The target is an acyl carrier protein from Streptomycetaceae, a member of the family that holds growing acyl chains during fatty acid and polyketide synthesis. The site is a mostly helical surface with neighbouring loops, where nonpolar side chains lie among serines and charged residues.

Target sequence: MVRAQLAAHAELHPAADQLARTDDLYDHGLTSLASARIMLAVEGELGIEFPERLLGKALFSSIGRLTDACAELVDARSGSVTRGVAS

Starting design, a 92-residue minibinder: SNSEMEPPKPPKDELGREYVKQVRYVMIFFVQLAEESKKKGEKVPEEDVKDYKNDLETLLQEFLQKNVAEEDKEILKDYVEKLKKLIEELAQ

A model of the two together, with the target as the first chain:
Amino acid sequence: MVRAQLAAHAELHPAADQLARTDDLYDHGLTSLASARIMLAVEGELGIEFPERLLGKALFSSIGRLTDACAELVDARSGSVTRGVAS
Amino acid sequence: SNSEMEPPKPPKDELGREYVKQVRYVMIFFVQLAEESKKKGEKVPEEDVKDYKNDLETLLQEFLQKNVAEEDKEILKDYVEKLKKLIEELAQ
Repeated sequence: MVRAQLAAHAELHPAADQLARTDDLYDHGLTSLASARIMLAVEGELGIEFPERLLGKALFSSIGRLTDACAELVDARSGSVTRGVAS
Repeated sequence: SNSEMEPPKPPKDELGREYVKQVRYVMIFFVQLAEESKKKGEKVPEEDVKDYKNDLETLLQEFLQKNVAEEDKEILKDYVEKLKKLIEELAQ
């Protein structure tokens, strides 16, 4: 999902499907404008909200970091926290 | 302070609120760059100042082309102008 949002809102070189998980997105054409659009789109699609402490260029320092942050927020929102009440 | 990045009132249209949010995200990135530069004893690079101001202007110009209330257009216009001045202040 993250790579699709990068492709939709950023013009990366090489394209998002050719970048390694460790490639810094700002080194490959990501702008602050594209970053803002991607964050809004990801929040809407996944039903999450990025906490302010995660906002910044570091979140986009790699596809892996952005993907992992999204997955963690989805897990926290979708009920991973409430699984402990099944006792 | 980050309170200076909030508009006086939210736009009425959902699209306007989305553009305000995008403008706010751009500003958060810039504030972090400015804080990092100050910690290193460096000024924000002139290219970054120009790029961030252009990004705000791009968002504004896109919104002005939308079929939304004139009040919402004025809200974003005033906000972007305020934030461009804030960028100049923070870059010093």

The binder starts with helix 1 against target A36, M39, L40 and L55, and helix 2 beside target S32, L33 and R37. All structures and effects on binding here come from prediction, not from laboratory measurement. Each variant is built on and compared with the running best, initially the starting design, and all mutations are in the binder.

## Variant 1: F29L/Q32D/D48I

In helix 1, F29 lies against target S32, S35, M39, L55 and G56, and Q32 hydrogen-bonds to the target L55 backbone. D48, in helix 2, makes no lasting contact.

The variant is predicted to bind more tightly and becomes the running best. L29 touches target S32 and K57, D32 hydrogen-bonds to that lysine's backbone, and I48 stays off the interface. Binder Y25 loses a hydrogen bond to target E43 but reaches S35, while binder K21 and Q22 gain target M39 and A36 respectively. Helix 1 may settle better without the ring, though no mutation can be credited alone.

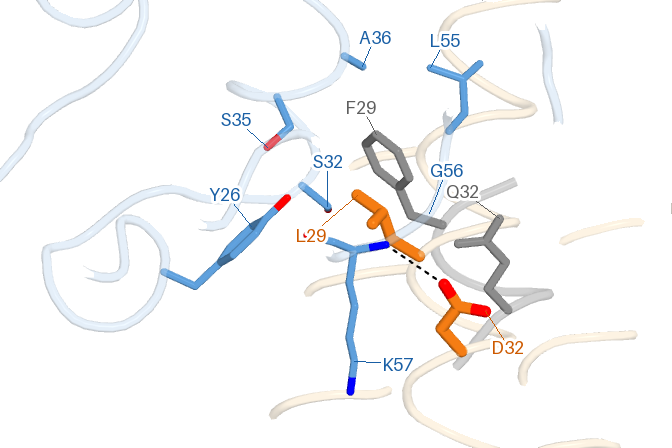
F29L and Q32D near target S32, L55, G56 and K57, with old side chains gray, new ones orange and target residues blue. These views use one predicted model apiece and draw its polar contacts as dashes; a bond that most other predictions lack is treated as absent in the text.

## Variant 2: E62D

E62, in helix 2, forms a salt bridge with target R37.

Shortening it is predicted to be harmless but brings no gain, so the running best stays. D62 keeps the charge yet hardly reaches the arginine, suggesting that a close salt bridge here adds little.

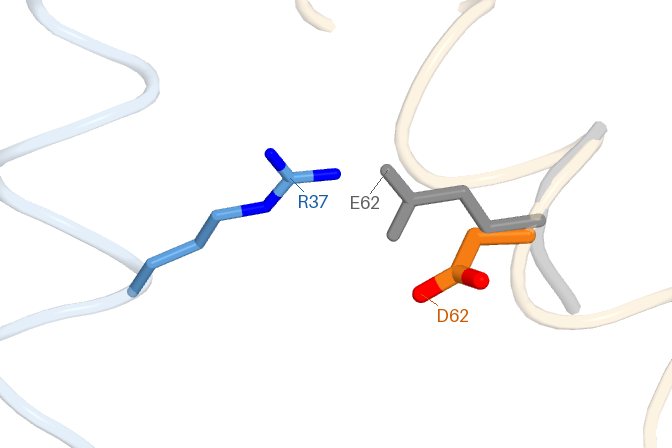
E62D beside target R37.

## Variant 3: L59E/E62L

In helix 2, L59 rests against target L33, and E62 pairs with target R37.

This pair is far inferior by the score and is dropped. The model cannot place the binder reliably. A carboxylate facing a leucine is a plausible cause, although the acid near R37 disappears at the same time.

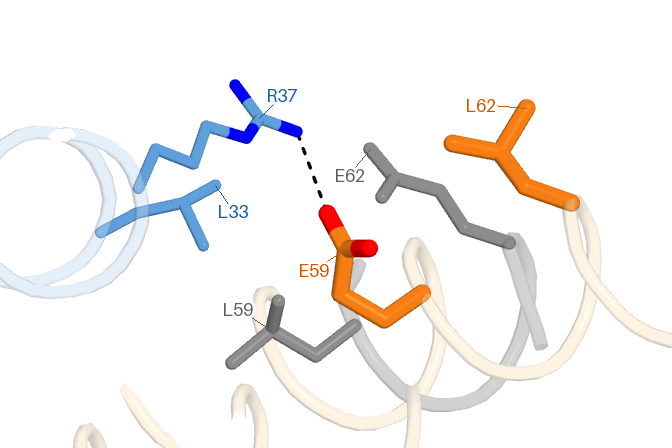
L59E and E62L with target L33 and R37.

## Variant 4: Y25L

Y25, in helix 1, touches target S35, A36, M39, L55 and F60 and hydrogen-bonds to the G56 backbone.

With leucine, the design is predicted to bind more tightly and takes over as the running best. L25 keeps those contacts apart from the hydrogen bond, and binder L29 gains target G56. This mostly nonpolar pocket appears to suit a compact, branched side chain better than a ring.

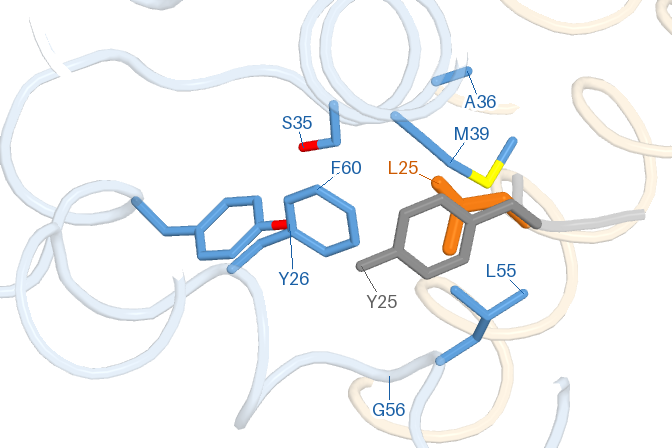
Y25L among target S35, A36, M39, L55, G56 and F60.

## Variant 5: N54D/E70Q

Neither N54 in helix 2 nor E70 in helix 3 has a stable contact with the target.

The predicted binding is essentially unchanged, and the mutations are not kept. The new residues also stay clear of the target, which probably explains the indifference.

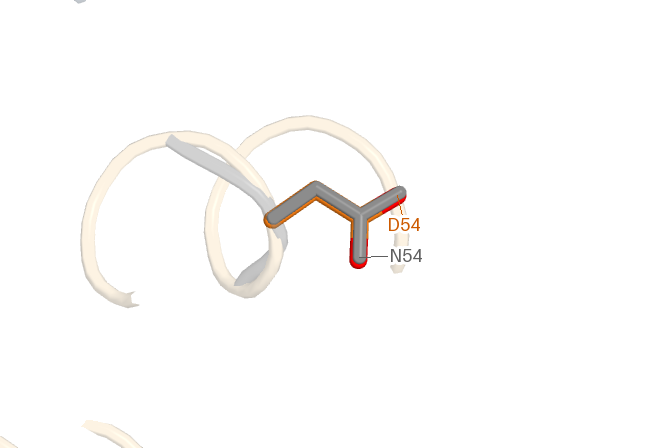
N54D, with no target residue near enough to draw.

## Variant 6: L25I/V26N

L25 fills the pocket lined by target S35, A36, M39, L55 and F60, and its neighbour V26 touches target S32.

The combination is predicted to be very harmful and is discarded. I25 reaches only target A36 and M39. N26 hydrogen-bonds to target S32 and the L33 backbone, but binder D55 loses its own bond to that backbone, and binder L29 leaves target K57. Poorer pocket filling, competition from the asparagine, or both may be responsible.

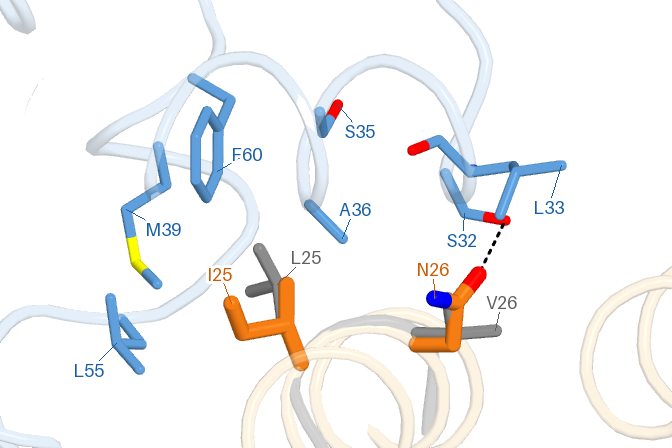
L25I and V26N near target S32, L33, A36 and M39.

## Variant 7: K21L

K21, in helix 1, lies along target M39 and forms salt bridges with E43 and E49.

Binding is predicted to be weaker, so lysine stays. L21 touches target M39 and L40 but cannot pair with the acids. The extra nonpolar contact apparently does not make up for the lost charge.

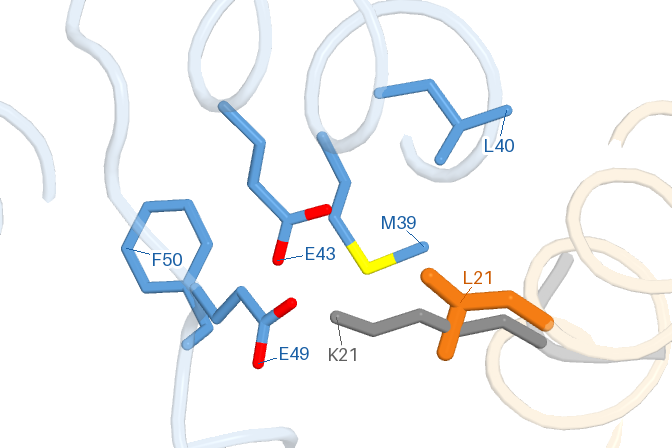
K21L with target M39, L40, E43 and E49.

## Variant 8: D32E/Y52F/D55I

Binder D32 hydrogen-bonds to the target K57 backbone. In helix 2, Y52 touches target S32, while D55 hydrogen-bonds to that serine and to the backbone of L33, which it also rests against.

By the score this variant is far inferior, and it is set aside. No dependable binding arrangement emerges. Isoleucine cannot make the aspartate's hydrogen bonds, a likely cost, but the other mutations may contribute.

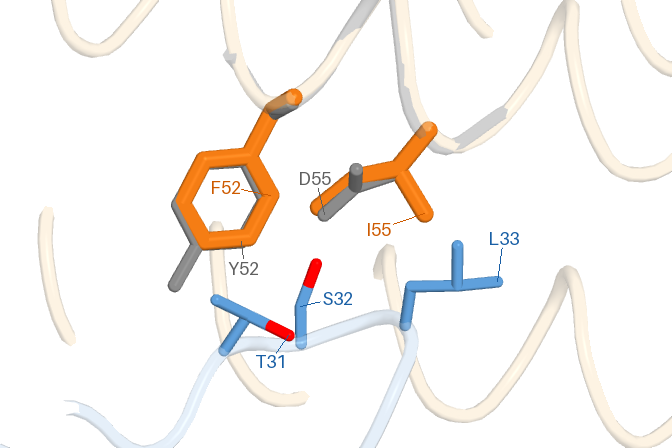
D55I and Y52F laid onto the earlier design's pose, near target T31, S32 and L33.

## Variant 9: L25V/L29Q

L25 occupies the pocket around target M39 and F60, and L29 touches target S32, G56 and K57.

The pair is about level by the score, leaving the running best in place. V25 holds target A36, M39 and L55 but loses S35 and F60. Q29 keeps the leucine's contacts and adds hydrogen bonds to target Y26 and S35, which may offset the emptier pocket.

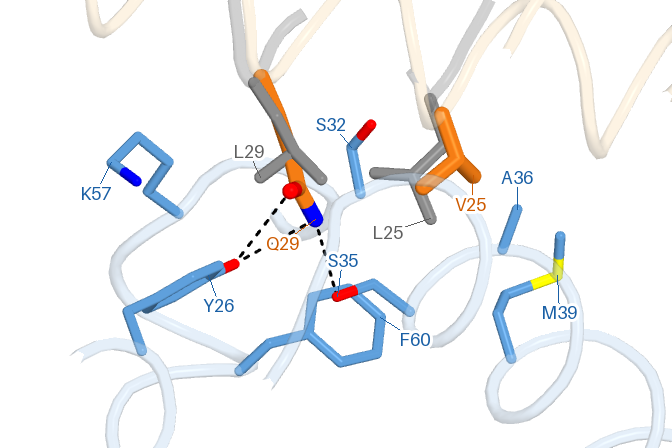
L29Q and L25V near target Y26, S32, S35, M39 and F60.

## Variant 10: Q22D/D55E

Q22, in helix 1, lies against target A36 and L40. Binder D55 hydrogen-bonds to target S32 and the L33 backbone.

The variant is predicted to bind much more weakly and is not kept. Its position on the target is uncertain. Glutamate may be too long for the aspartate's hydrogen bonds, and D22 would bring a charge to a nonpolar patch; the effects cannot be separated.

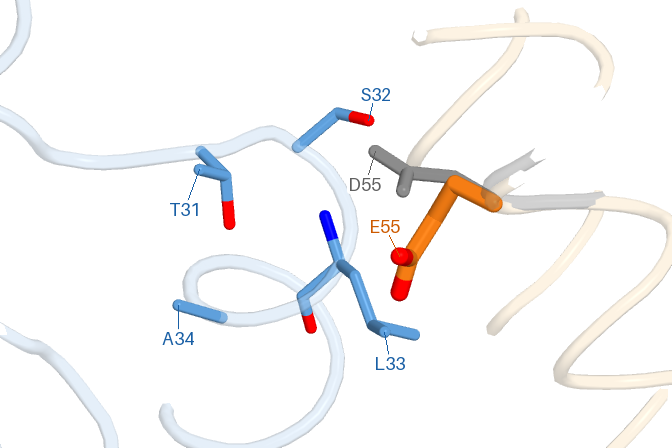
D55E laid onto the earlier design's pose, beside target T31, S32, L33 and A34.

## Variant 11: V26I/I28A

In helix 1, V26 touches target S32, and I28 touches target E52 and L55.

Together the mutations are predicted to be helpful, and both enter the running best. I26 extends to target L33 and A36 as well as S32. A28 only grazes target L55 and G56, while binder K21 gains L55. Fuller packing at 26 or less bulk at 28 could account for the gain.

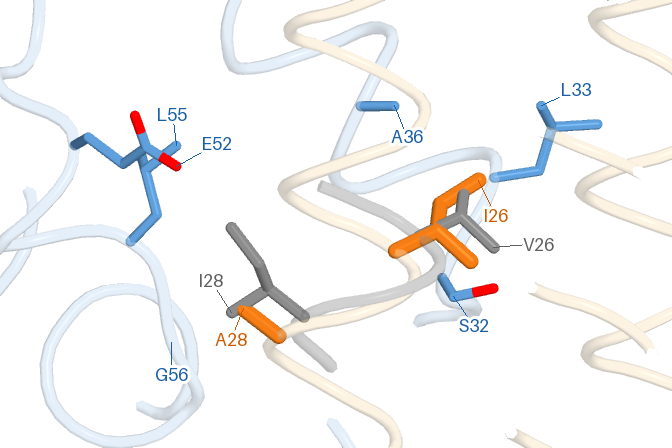
V26I and I28A with target S32, L33, A36, E52, L55 and G56.

## Variant 12: E4K/K84I

E4, in the N-terminal loop, and K84, in helix 3, make no persistent contact with the target.

This variant is superior by the score and becomes the running best. Neither new residue engages the target, although binder E36 now touches target K57. The contacts offer no direct explanation.

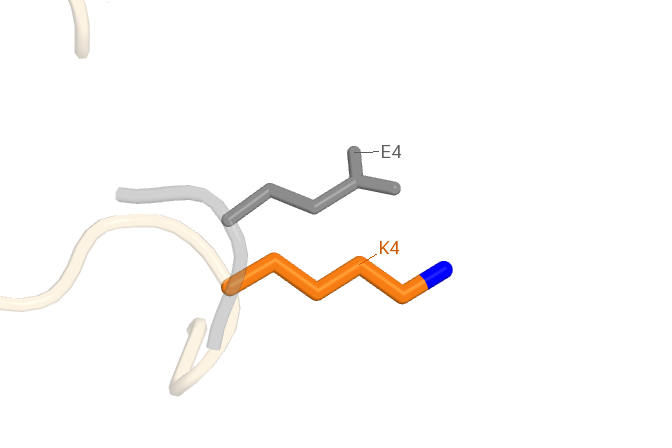
E4K, with no target residue close enough to show.

## Variant 13: L25R/I26Q/E62R

L25 sits in the pocket by target M39, I26 touches target S32 and A36, and E62 pairs with target R37.

Predicted binding is far weaker, and all three mutations are dropped. The model finds no trustworthy placement. R25 would put a charge in a nonpolar pocket, Q26 replaces a hydrophobic contact, and R62 would face another arginine, so each is a possible cause.

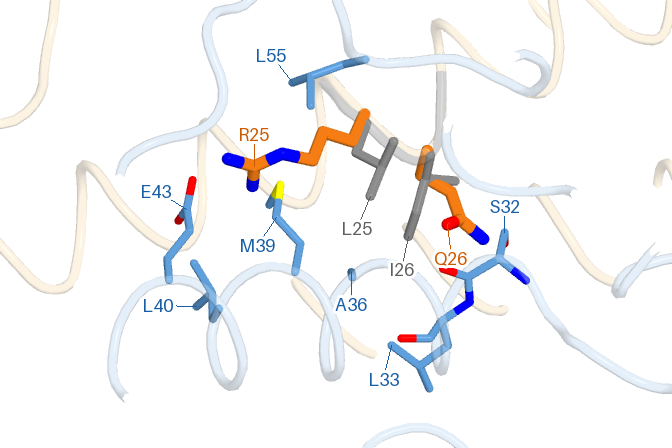
L25R and I26Q laid onto the earlier design's pose, near target S32, A36, M39 and L55.

## Variant 14: L25F

L25 contacts target S35, A36, M39, L55 and F60.

Phenylalanine is predicted to be very harmful, so leucine remains. F25 keeps all these partners and adds target G56, and binder I26 touches target L33, so lost contacts do not explain the result. As with tyrosine, the ring may be too bulky or rigid to fit well.

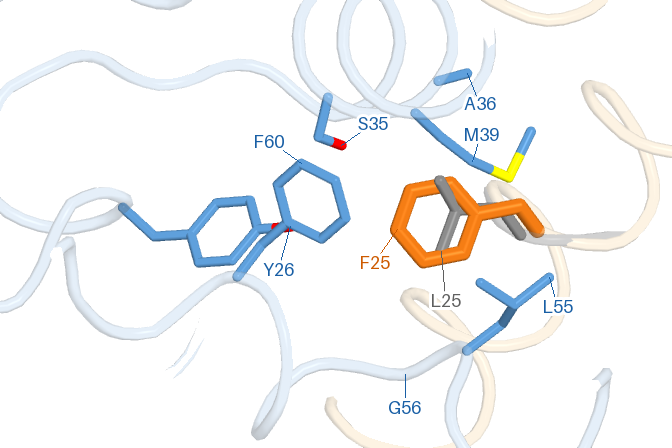
L25F among target S35, A36, M39, L55, G56 and F60.

## Variant 15: E18D

E18, in helix 1, only brushes target L40.

The mutation is predicted to be neutral and is not adopted. D18 sits more firmly against that leucine, but an acid probably gains little from a nonpolar partner.

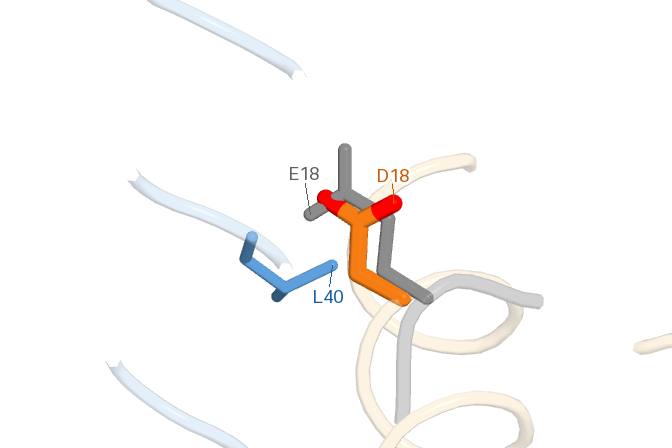
E18D beside target L40.

## Variant 16: I26E/D32P

I26 touches target S32 and A36. Binder D32 rests against target K57 and hydrogen-bonds to its backbone.

The result is far inferior by the score, and the running best stands. E26 hydrogen-bonds to target S32 and the L33 backbone, while P32 loses touch with the target. Binder L29 leaves target Y26, and binder E36 loses its salt bridge with target K57. Proline may distort helix 1, and E26, like N26 earlier, may be too polar for its position.

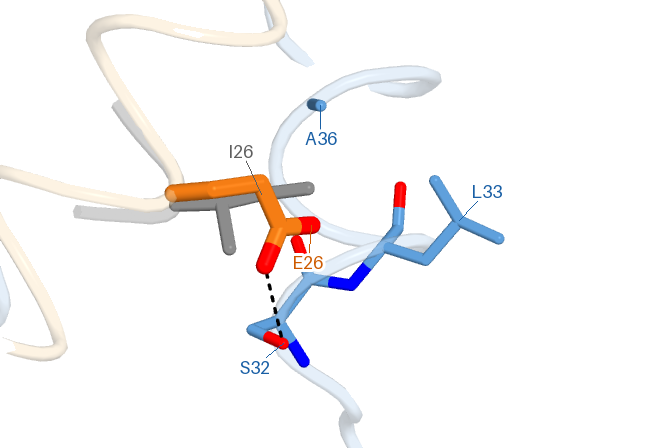
I26E with target S32, L33 and A36.

## Variant 17: K21R/L25Y/L29E

K21 touches target M39 and L55, pairs with E43 and hydrogen-bonds to the F50 backbone. L25 fills the pocket, and L29 touches target Y26, S32, G56 and K57.

This design is predicted to bind much more weakly and is discarded. R21 keeps the polar links but loses target L55. Y25 again bonds to the target G56 backbone, E29 hydrogen-bonds to target Y26 and S35, and binder E36 loses target K57. The ring at 25 is a suspect given the single mutations there, though partly burying E29 could also be costly.

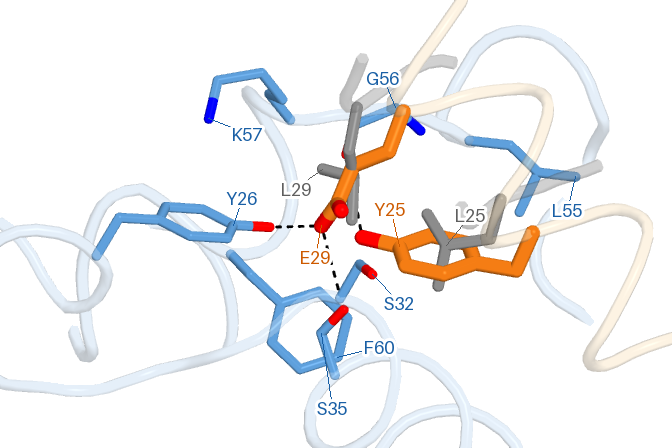
L25Y and L29E near target Y26, S35, G56, K57 and F60.

## Variant 18: D32E/L59M

Binder D32 touches target K57 and bonds to its backbone, while L59 rests against target L33.

These mutations are predicted to be harmful and are not kept. E32 retains the backbone bond and adds target G56, and M59 still touches target L33. Binder E36, however, loses its salt bridge with target K57, perhaps because the longer E32 crowds it. The methionine's share is unknown.

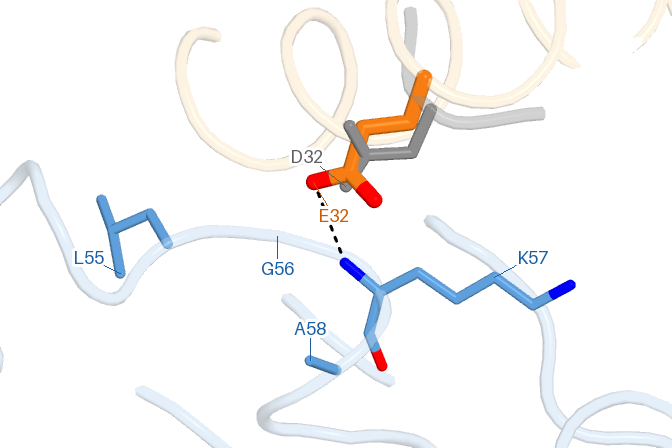
D32E beside target L55, G56, K57 and A58.

## What this target wants

The overall best is variant 12, which carries E4K/Y25L/V26I/I28A/F29L/Q32D/D48I/K84I. It is predicted to bind far more tightly than the starting design, with a confidently modelled interface.

Final sequence: SNSKMEPPKPPKDELGREYVKQVRLIMALFVDLAEESKKKGEKVPEEIVKDYKNDLETLLQEFLQKNVAEEDKEILKDYVEKLIKLIEELAQ

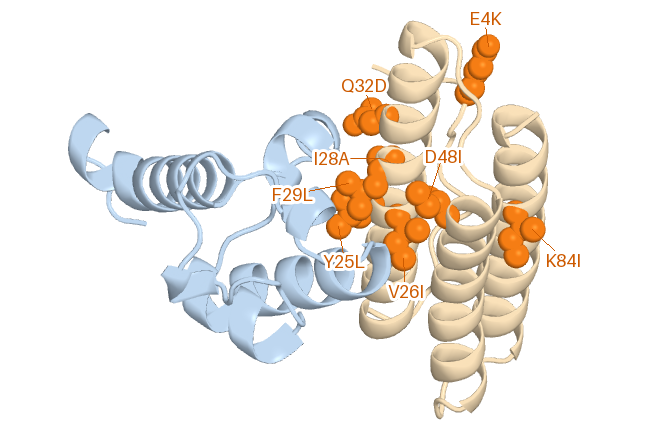
The whole final complex, with the target pale blue, the binder pale orange and side chains that differ from the start as orange spheres.

The predictions favor a nonpolar centre on binder helix 1. Position 25 does best with leucine in the pocket of target S35, A36, M39, L55 and F60. Isoleucine at 26 covers target S32 and A36, and comes with alanine at 28. Position 29 suits leucine, though glutamine is tolerated alongside V25.

Around that centre, the predictions favor matched polar groups. Binder K21 pairs with target E43, and swapping it for leucine weakens predicted binding. Binder D32 and E36 engage target K57. Binder R24 pairs with target E52, though it is untested.

On helix 2, the favored design keeps D55 bonded to target S32 and the L33 backbone, with Y52, T58 and L59 packed around them. Evidence for D55 and L59 comes only from combined mutations. Either acid serves at 62, opposite target R37.

The predictions argue most clearly against aromatic rings at 25 and against losing the positive charge at 21. Combined mutations also warn against arginine at 25, polar residues at 26, proline or glutamate at 32, an acid at 59 and replacing D55. Extra contacts or hydrogen bonds do not by themselves bring tighter predicted binding.